Biochemist: The site on this cupin domain protein mixes greasy side chains with polar groups. A binder has to cover the former without stripping water from the latter and leaving them unpaired. Our candidate is a 73-residue minibinder.

Target: MKGRLTEMSYFYDLKEIKRKQLAPGVTTKLIWGDKIMISVIEMEPYSIVPVHSHVHEQAGLCVQGEMDFTIGGQTKRIGVNQGWMIPGGVEHSVQNLDGWSLALDLFSPPREEYKKLVVEYFDEFLRPGK

Starting binder: MDYVEVIIREEVALKIKERLEKRGVELEVLKPTSSGFVVVRLSSLPGSGKEYNPEELMEILTELNRKVREESR

Modelled complex:
């Protein structure tokens, strides 16, 4: 199953969900319904999520490790049991520290571009020269 | 020309800038965001003969960030 929950299944196991790459050393497993997408993020030591934004509201929780999370120009070190709430349109970025990090991100509405993560994934990080 | 923007510590940016240039990557410091952090832009270095897409820029950055951070332990 590619992350869409069907009427006959209310449950999932991450072992059965495909891993997709978001950035070097940053992967996700995606589960979504009609209004909510869960993105389970794994980050290798020192990996980076570039500056980006999206219309989707994002919430999240650090489950393992720690990272420097920048939201709207404010940077905070986030560790286990700390989280974030990012309004749509607000730029954000992450720099992982020296260990593996595991984070739970939620998006509403579900991010359609994540469902098709291929070449187009990096388009939202692309900032053409002027 | 393609580019990426990341937020890293200013100290790290200073340490990796020359190494990036040797790899054909330009690092431009754009602005501070909070104490000790800066927004940097990475792109292909003009005149280097290299033309990188965003994925390649991020691979190089991630490798050098790791090396510099490990050296600073």

Structural biologist: Every structure and effect on binding here comes from computational prediction, with no laboratory measurement behind it. Each round tests a mutation against the baseline, the best design so far.

Biochemist: Claim: the I8N variant is a better binder than the starting design. Agree or disagree?

Structural biologist: Disagree; it is predicted to bind worse. An amide replaces hydrophobic Ile8 in the binder's first strand. Neither version docks convincingly, so contacts cannot say why.

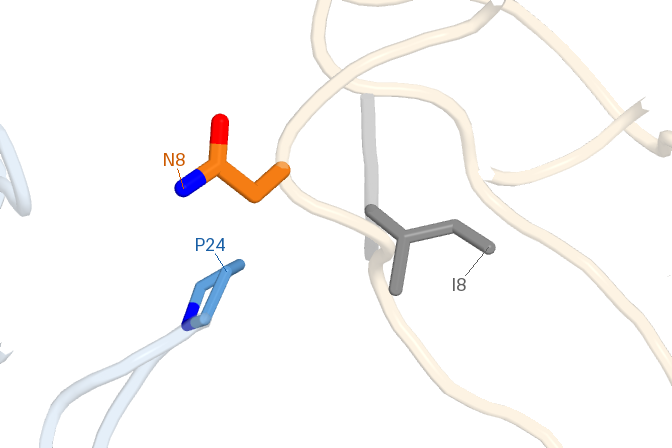
I8N near target Pro24, with the old binder laid onto the new pose, the old side chain gray, the new orange and target residues blue. In every panel, a dashed line is a polar contact in that particular model; some don't hold up in repeat predictions, and the text doesn't count them.

Biochemist: Does the binder do better with G36N?

Structural biologist: No, worse in the prediction. Binder Gly36, in a loop, gains a side chain, but the binding pose remains uncertain.

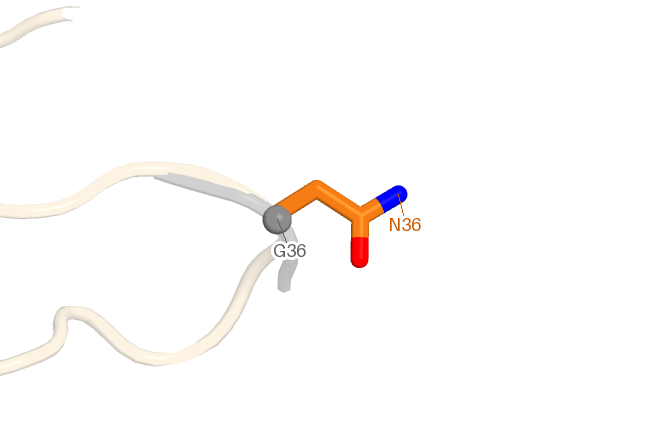
G36N, with no target residue close enough to draw.

Biochemist: True or false: T33Y strengthens binding.

Structural biologist: False; modelled binding weakens. A large aromatic replaces Thr33 in the binder's second strand, again without a reliable pose to interpret.

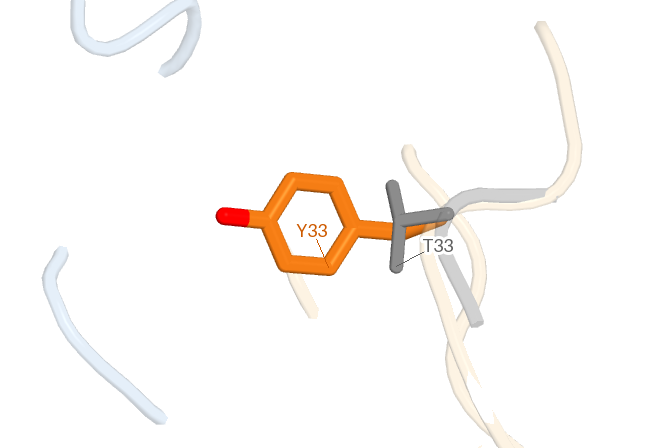
T33Y, with the old binder laid onto the new pose and no target residue in range.

Biochemist: Suppose I claim E70N makes a better binder.

Structural biologist: I disagree; it is expected to bind worse. The binder's second helix loses the charge of Glu70, and the docking stays unresolved.

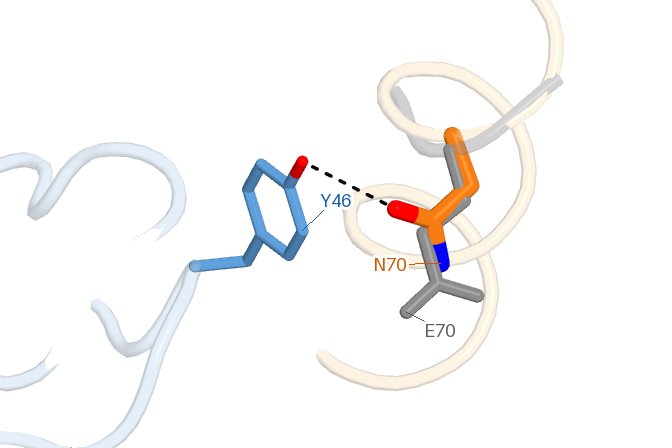
E70N with target Tyr46.

Biochemist: Does M1G improve binding?

Structural biologist: No, it computes as worse. Glycine removes the side chain of the binder's terminal Met1, with no trustworthy contacts to explain the drop.

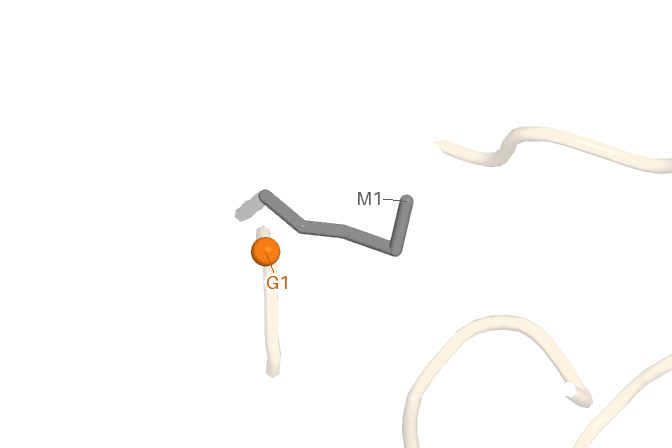
M1G, with no target residue near enough to show.

Biochemist: True or false: R73W tightens binding.

Structural biologist: False; predicted binding is weaker. An indole replaces charged Arg73 at the binder's other end. Placement is still uncertain, and the starting design remains the baseline.

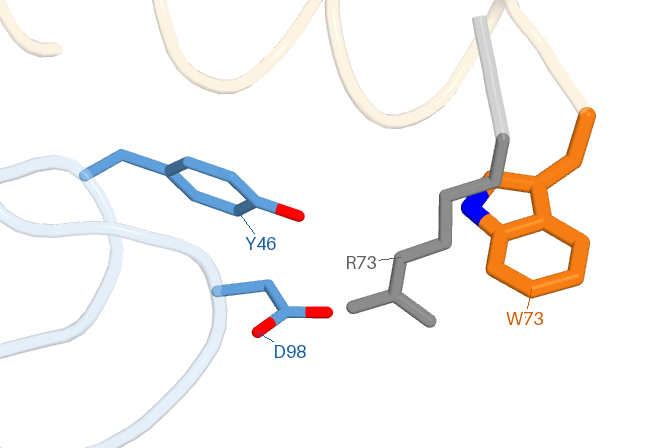
R73W with target Tyr46 and Asp98.

Biochemist: Claim: F37S beats the baseline. Agree?

Structural biologist: Agreed; it is predicted to bind far better and becomes the baseline. The binder now adopts a credible pose, with Ser37 in its third strand hydrogen-bonding to target Gln95. A hydroxyl probably suits this polar patch better than phenylalanine's ring, which cannot supply that bond.

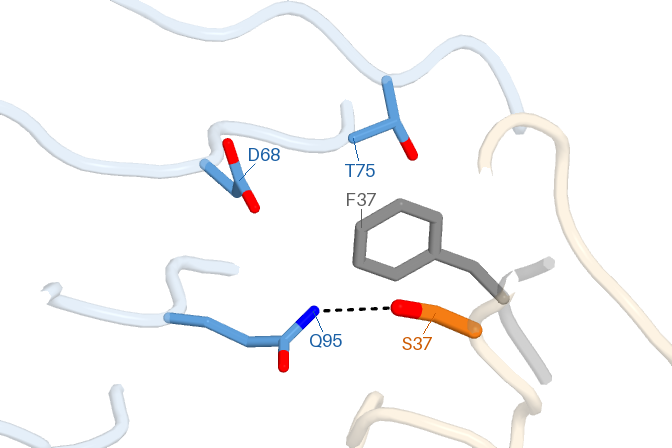
F37S with target Asp68, Thr75 and Gln95.

Biochemist: Does it bind better with I7V?

Structural biologist: Yes, better in the model, so we keep it. In the binder's first strand, Ile7 rests against target Val51 and Thr70, while Val7 retains only Thr70. Elsewhere, binder Thr33 gains contact with target Gly73 and a hydrogen bond to target Thr75, whose backbone now bonds to binder Ser35. Trimming a methyl group may let the neighboring strand settle closer.

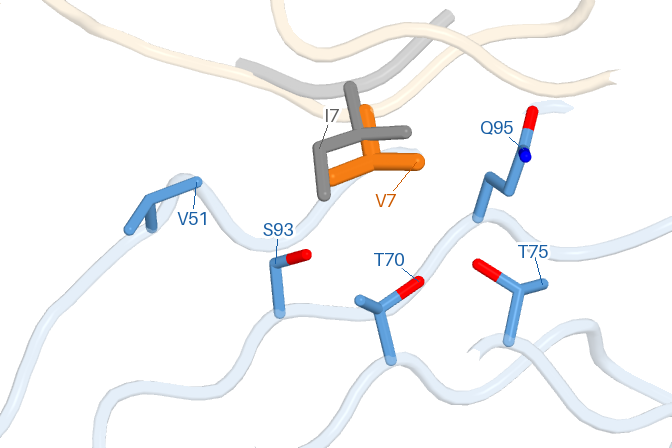
I7V with target Val51, Thr70, Thr75, Ser93 and Gln95.

Biochemist: True or false: N65Y strengthens binding.

Structural biologist: False; predicted binding is far weaker. Asn65, in the binder's second helix, hydrogen-bonds to the backbone of target Tyr46 and lies against target Ile48. With tyrosine, no dependable pose remains, suggesting that the ring cannot stand in for the compact amide.

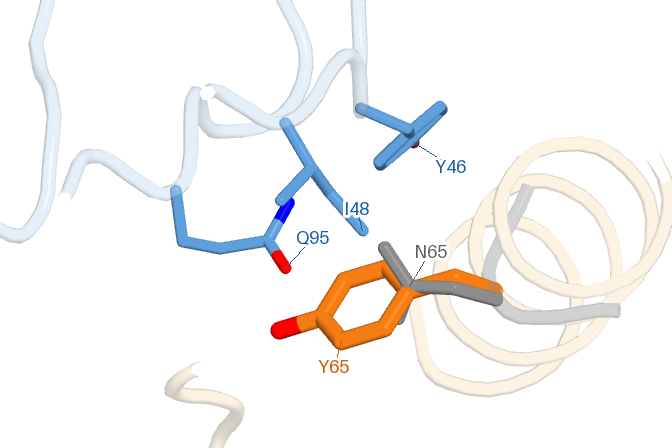
N65Y with target Tyr46, Ile48 and Gln95.

Biochemist: Claim: S37H improves on the baseline. Agree or disagree?

Structural biologist: Disagree; it is modelled as about equal, so serine stays. Binder His37 gives up the bond to target Gln95, but hydrogen-bonds to target Asp68 and leans on target Thr75. The exchange appears to be an even one.

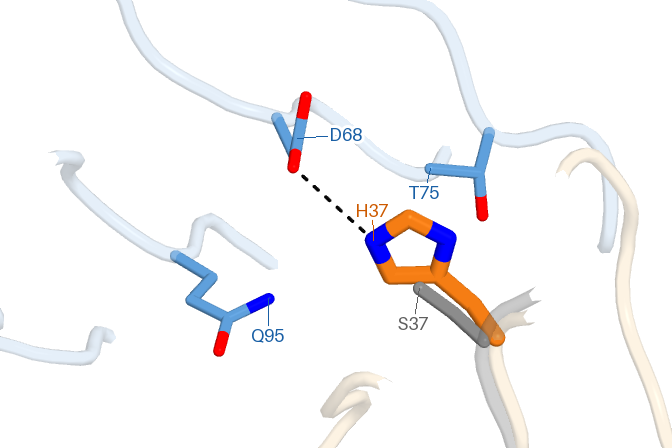
S37H with target Asp68, Thr75 and Gln95.

Biochemist: Is binding better with S37Y?

Structural biologist: No, it is predicted to be worse. Binder Tyr37 also bonds to target Asp68, and packs against both that residue and target Thr75. However, the bond to target Gln95 goes, as does binder Ser35's bond to the target Thr75 backbone. The larger ring may nudge that part of the binder away.

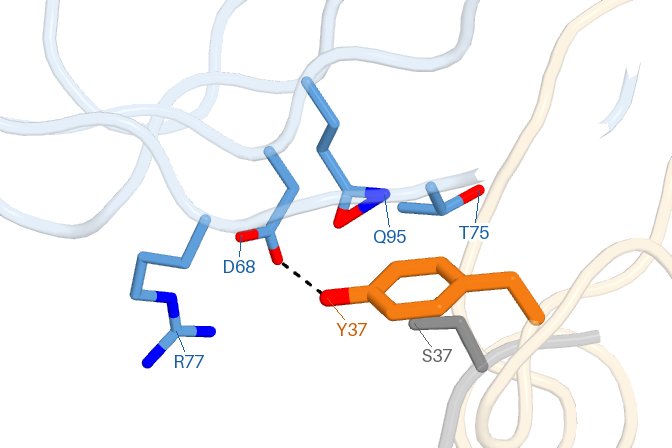
S37Y with target Asp68, Thr75, Arg77 and Gln95.

Biochemist: True or false: S37R strengthens binding.

Structural biologist: False; computed binding is far weaker. Binder Arg37 trades the bond to target Gln95 for a salt bridge with target Asp68, but sits near the target's positive Arg77. Binder Thr33 loses target Gly73, and binder Ser35 loses its bond to target Thr75. Repulsion and displacement plausibly outweigh the ion pair.

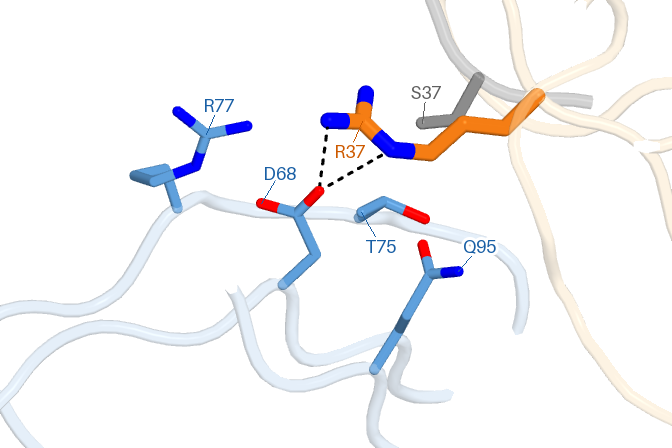
S37R with target Asp68, Thr75, Arg77 and Gln95.

Biochemist: Claim: the L61V variant is a better binder. Agree?

Structural biologist: Agreed; predicted binding improves, and this is the new baseline. Leu61, in the binder's second helix, presses on target Ile48, whereas Val61 only grazes it. Binder Arg9 also ceases to sit near the like-charged target Arg77. A small shift that eases repulsion could explain the gain, though the local packing alone does not.

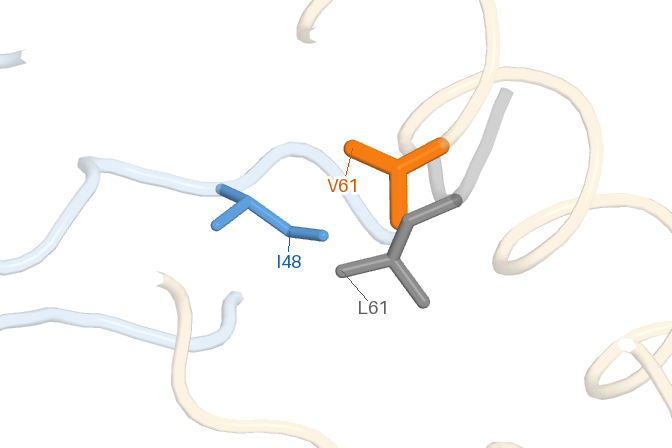
L61V with target Ile48.

Biochemist: Does E70Y make it bind better?

Structural biologist: No, the prediction is about the same, so we keep Glu70. Either side chain on this binder helix lies against target Tyr46. Binder Arg66 gains a hydrogen bond to the backbone of target Pro45 while binder Thr33 loses contact with target Thr70, and these may cancel.

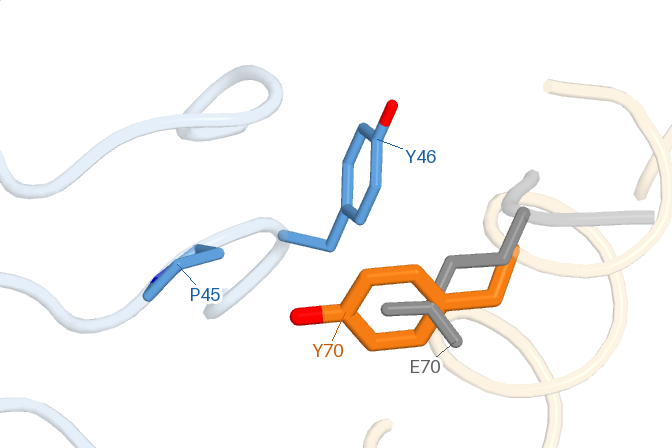
E70Y with target Pro45 and Tyr46.

Biochemist: True or false: E55Q strengthens binding.

Structural biologist: False; expected binding is essentially unchanged, and the baseline stands. Glu55 and Gln55, in the binder's second helix, both rest on target Phe122. That contact seems indifferent to the charge.

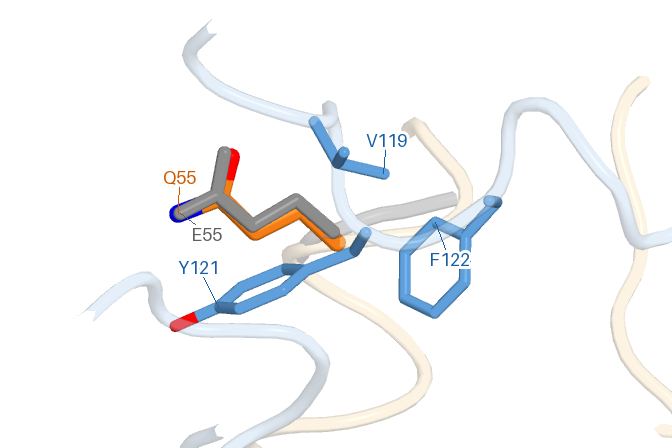
E55Q with target Val119, Tyr121 and Phe122.

Biochemist: Claim: V61S binds better than the baseline. Agree or disagree?

Structural biologist: Disagree; it is predicted to bind far worse. Binder Ser61 loses even valine's light touch on target Ile48, and target Gln95 loses its hydrogen bonds to binder Ser37 and the binder's Arg9 backbone. With valine ahead of both leucine and serine, I infer that modest hydrophobic bulk here helps hold the interface in register.

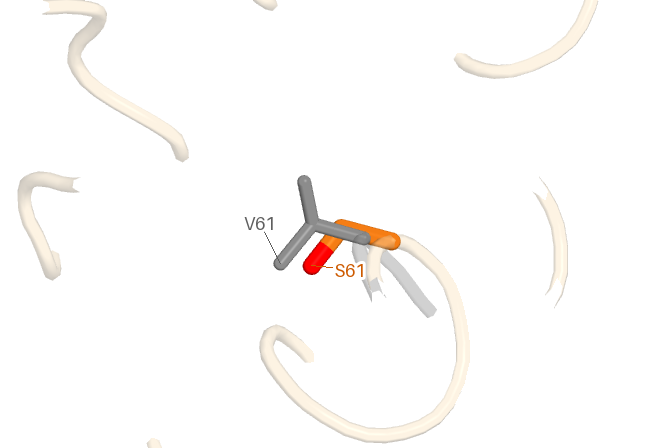
V61S, with no target residue close enough to draw.

Biochemist: Does it bind better with N65I?

Structural biologist: No, far worse in the model. Binder Ile65 merely brushes target Tyr46, Ile48 and Gln95, and its side chain cannot make asparagine's hydrogen bond. The binder's bonds to target Gln95 vanish, as does its Thr33 contact with target Thr70. Binder Tyr3 and Glu5 pick up target Arg127, through packing and a salt bridge respectively, apparently without compensating. Both replacements of Asn65 point to its amide as an anchor.

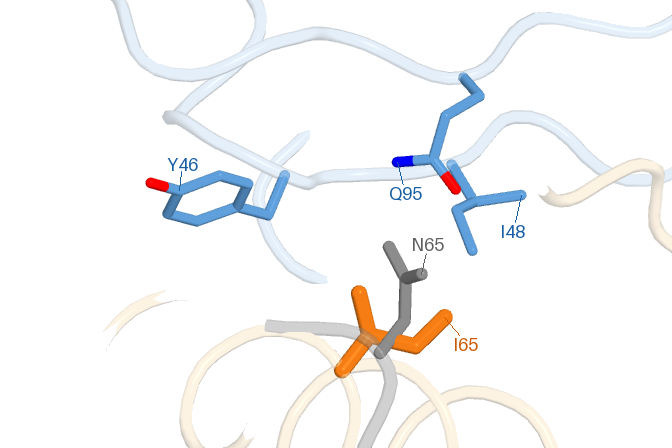
N65I with target Tyr46, Ile48 and Gln95.

Biochemist: True or false: E5Y strengthens binding.

Structural biologist: False; predicted binding falls sharply. Glu5, in the binder's first strand, lies against target Val51 and shares a backbone-to-backbone hydrogen bond with it. The tyrosine variant cannot be placed reliably. Tyrosine has the same backbone groups, so its bulk or the lost charge may be responsible.

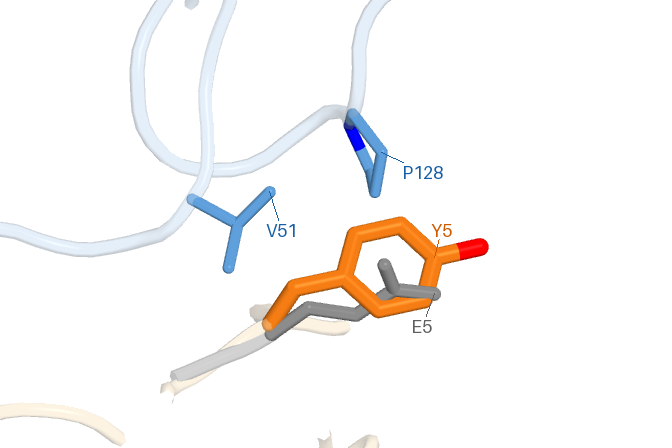
E5Y laid onto the earlier design's pose, with target Val51 and Pro128.

Biochemist: Claim: Y3R makes a better binder. Agree?

Structural biologist: I disagree; it computes as about equal and is not kept. Tyr3, in a binder loop, skims target Leu126 and Pro128, and Arg3 skims only Leu126. So marginal a position probably contributes little either way.

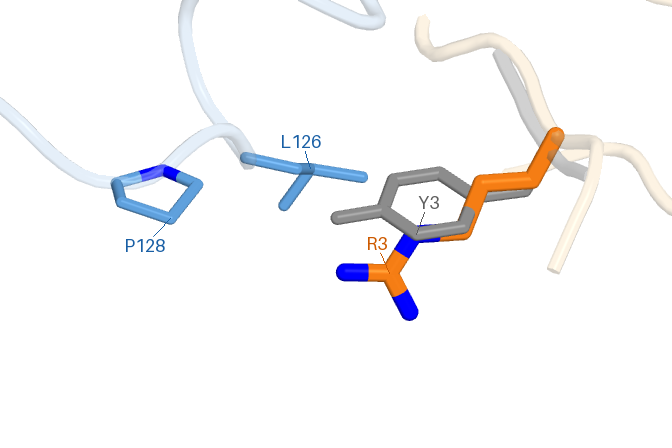
Y3R with target Leu126 and Pro128.

Biochemist: Which design comes out best overall?

Structural biologist: The one carrying I7V+F37S+L61V. It is predicted to bind far better than the start, with a confidently modelled interface.

Final binder: MDYVEVVIREEVALKIKERLEKRGVELEVLKPTSSGSVVVRLSSLPGSGKEYNPEELMEIVTELNRKVREESR

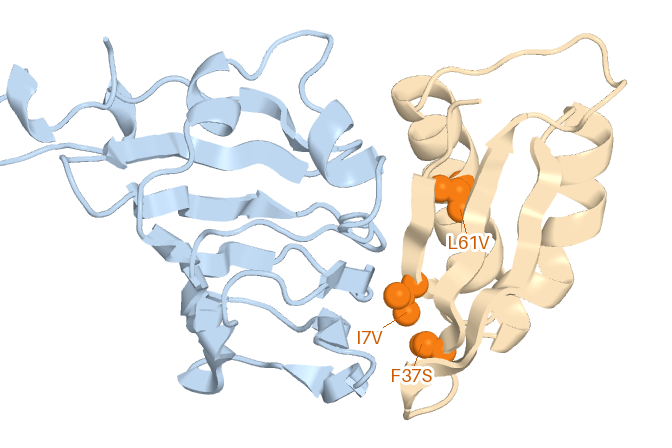
The final complex, with the target pale blue, the binder pale orange and the I7V+F37S+L61V side chains as orange spheres.

Biochemist: So what does this target want from a binder?

Structural biologist: The predictions favor nonpolar packing held in place by hydrogen bonds. Binder Val4, Val6, Pro54 and Met58 together cover target Pro24, Ile48, Pro50 and Leu126. Binder Arg66, Arg69 and Glu70 lie against target Tyr46, and binder Arg73 forms a salt bridge with target Asp98. Most of those positions are never varied, so their roles rest on the modelled structure.

For hydrogen bonds, the predictions favor binder Asn65 against the target Tyr46 backbone, and a compact polar residue at binder position 37: serine for target Gln95 or, about equally, histidine for target Asp68. The binder's backbone at Glu5 and Arg9 engages target Val51 and Gln95, while its Thr33 and Ser34 bond to target Thr75.

Valine is favored over the larger hydrophobic originals at binder positions 7 and 61, while positions 3, 55 and 70 tolerate the swaps made in the docked design without gain. The predictions argue against tyrosine at binder position 5, phenylalanine, tyrosine or arginine at 37, serine at 61, and trading the Asn65 amide for an aromatic or aliphatic side chain.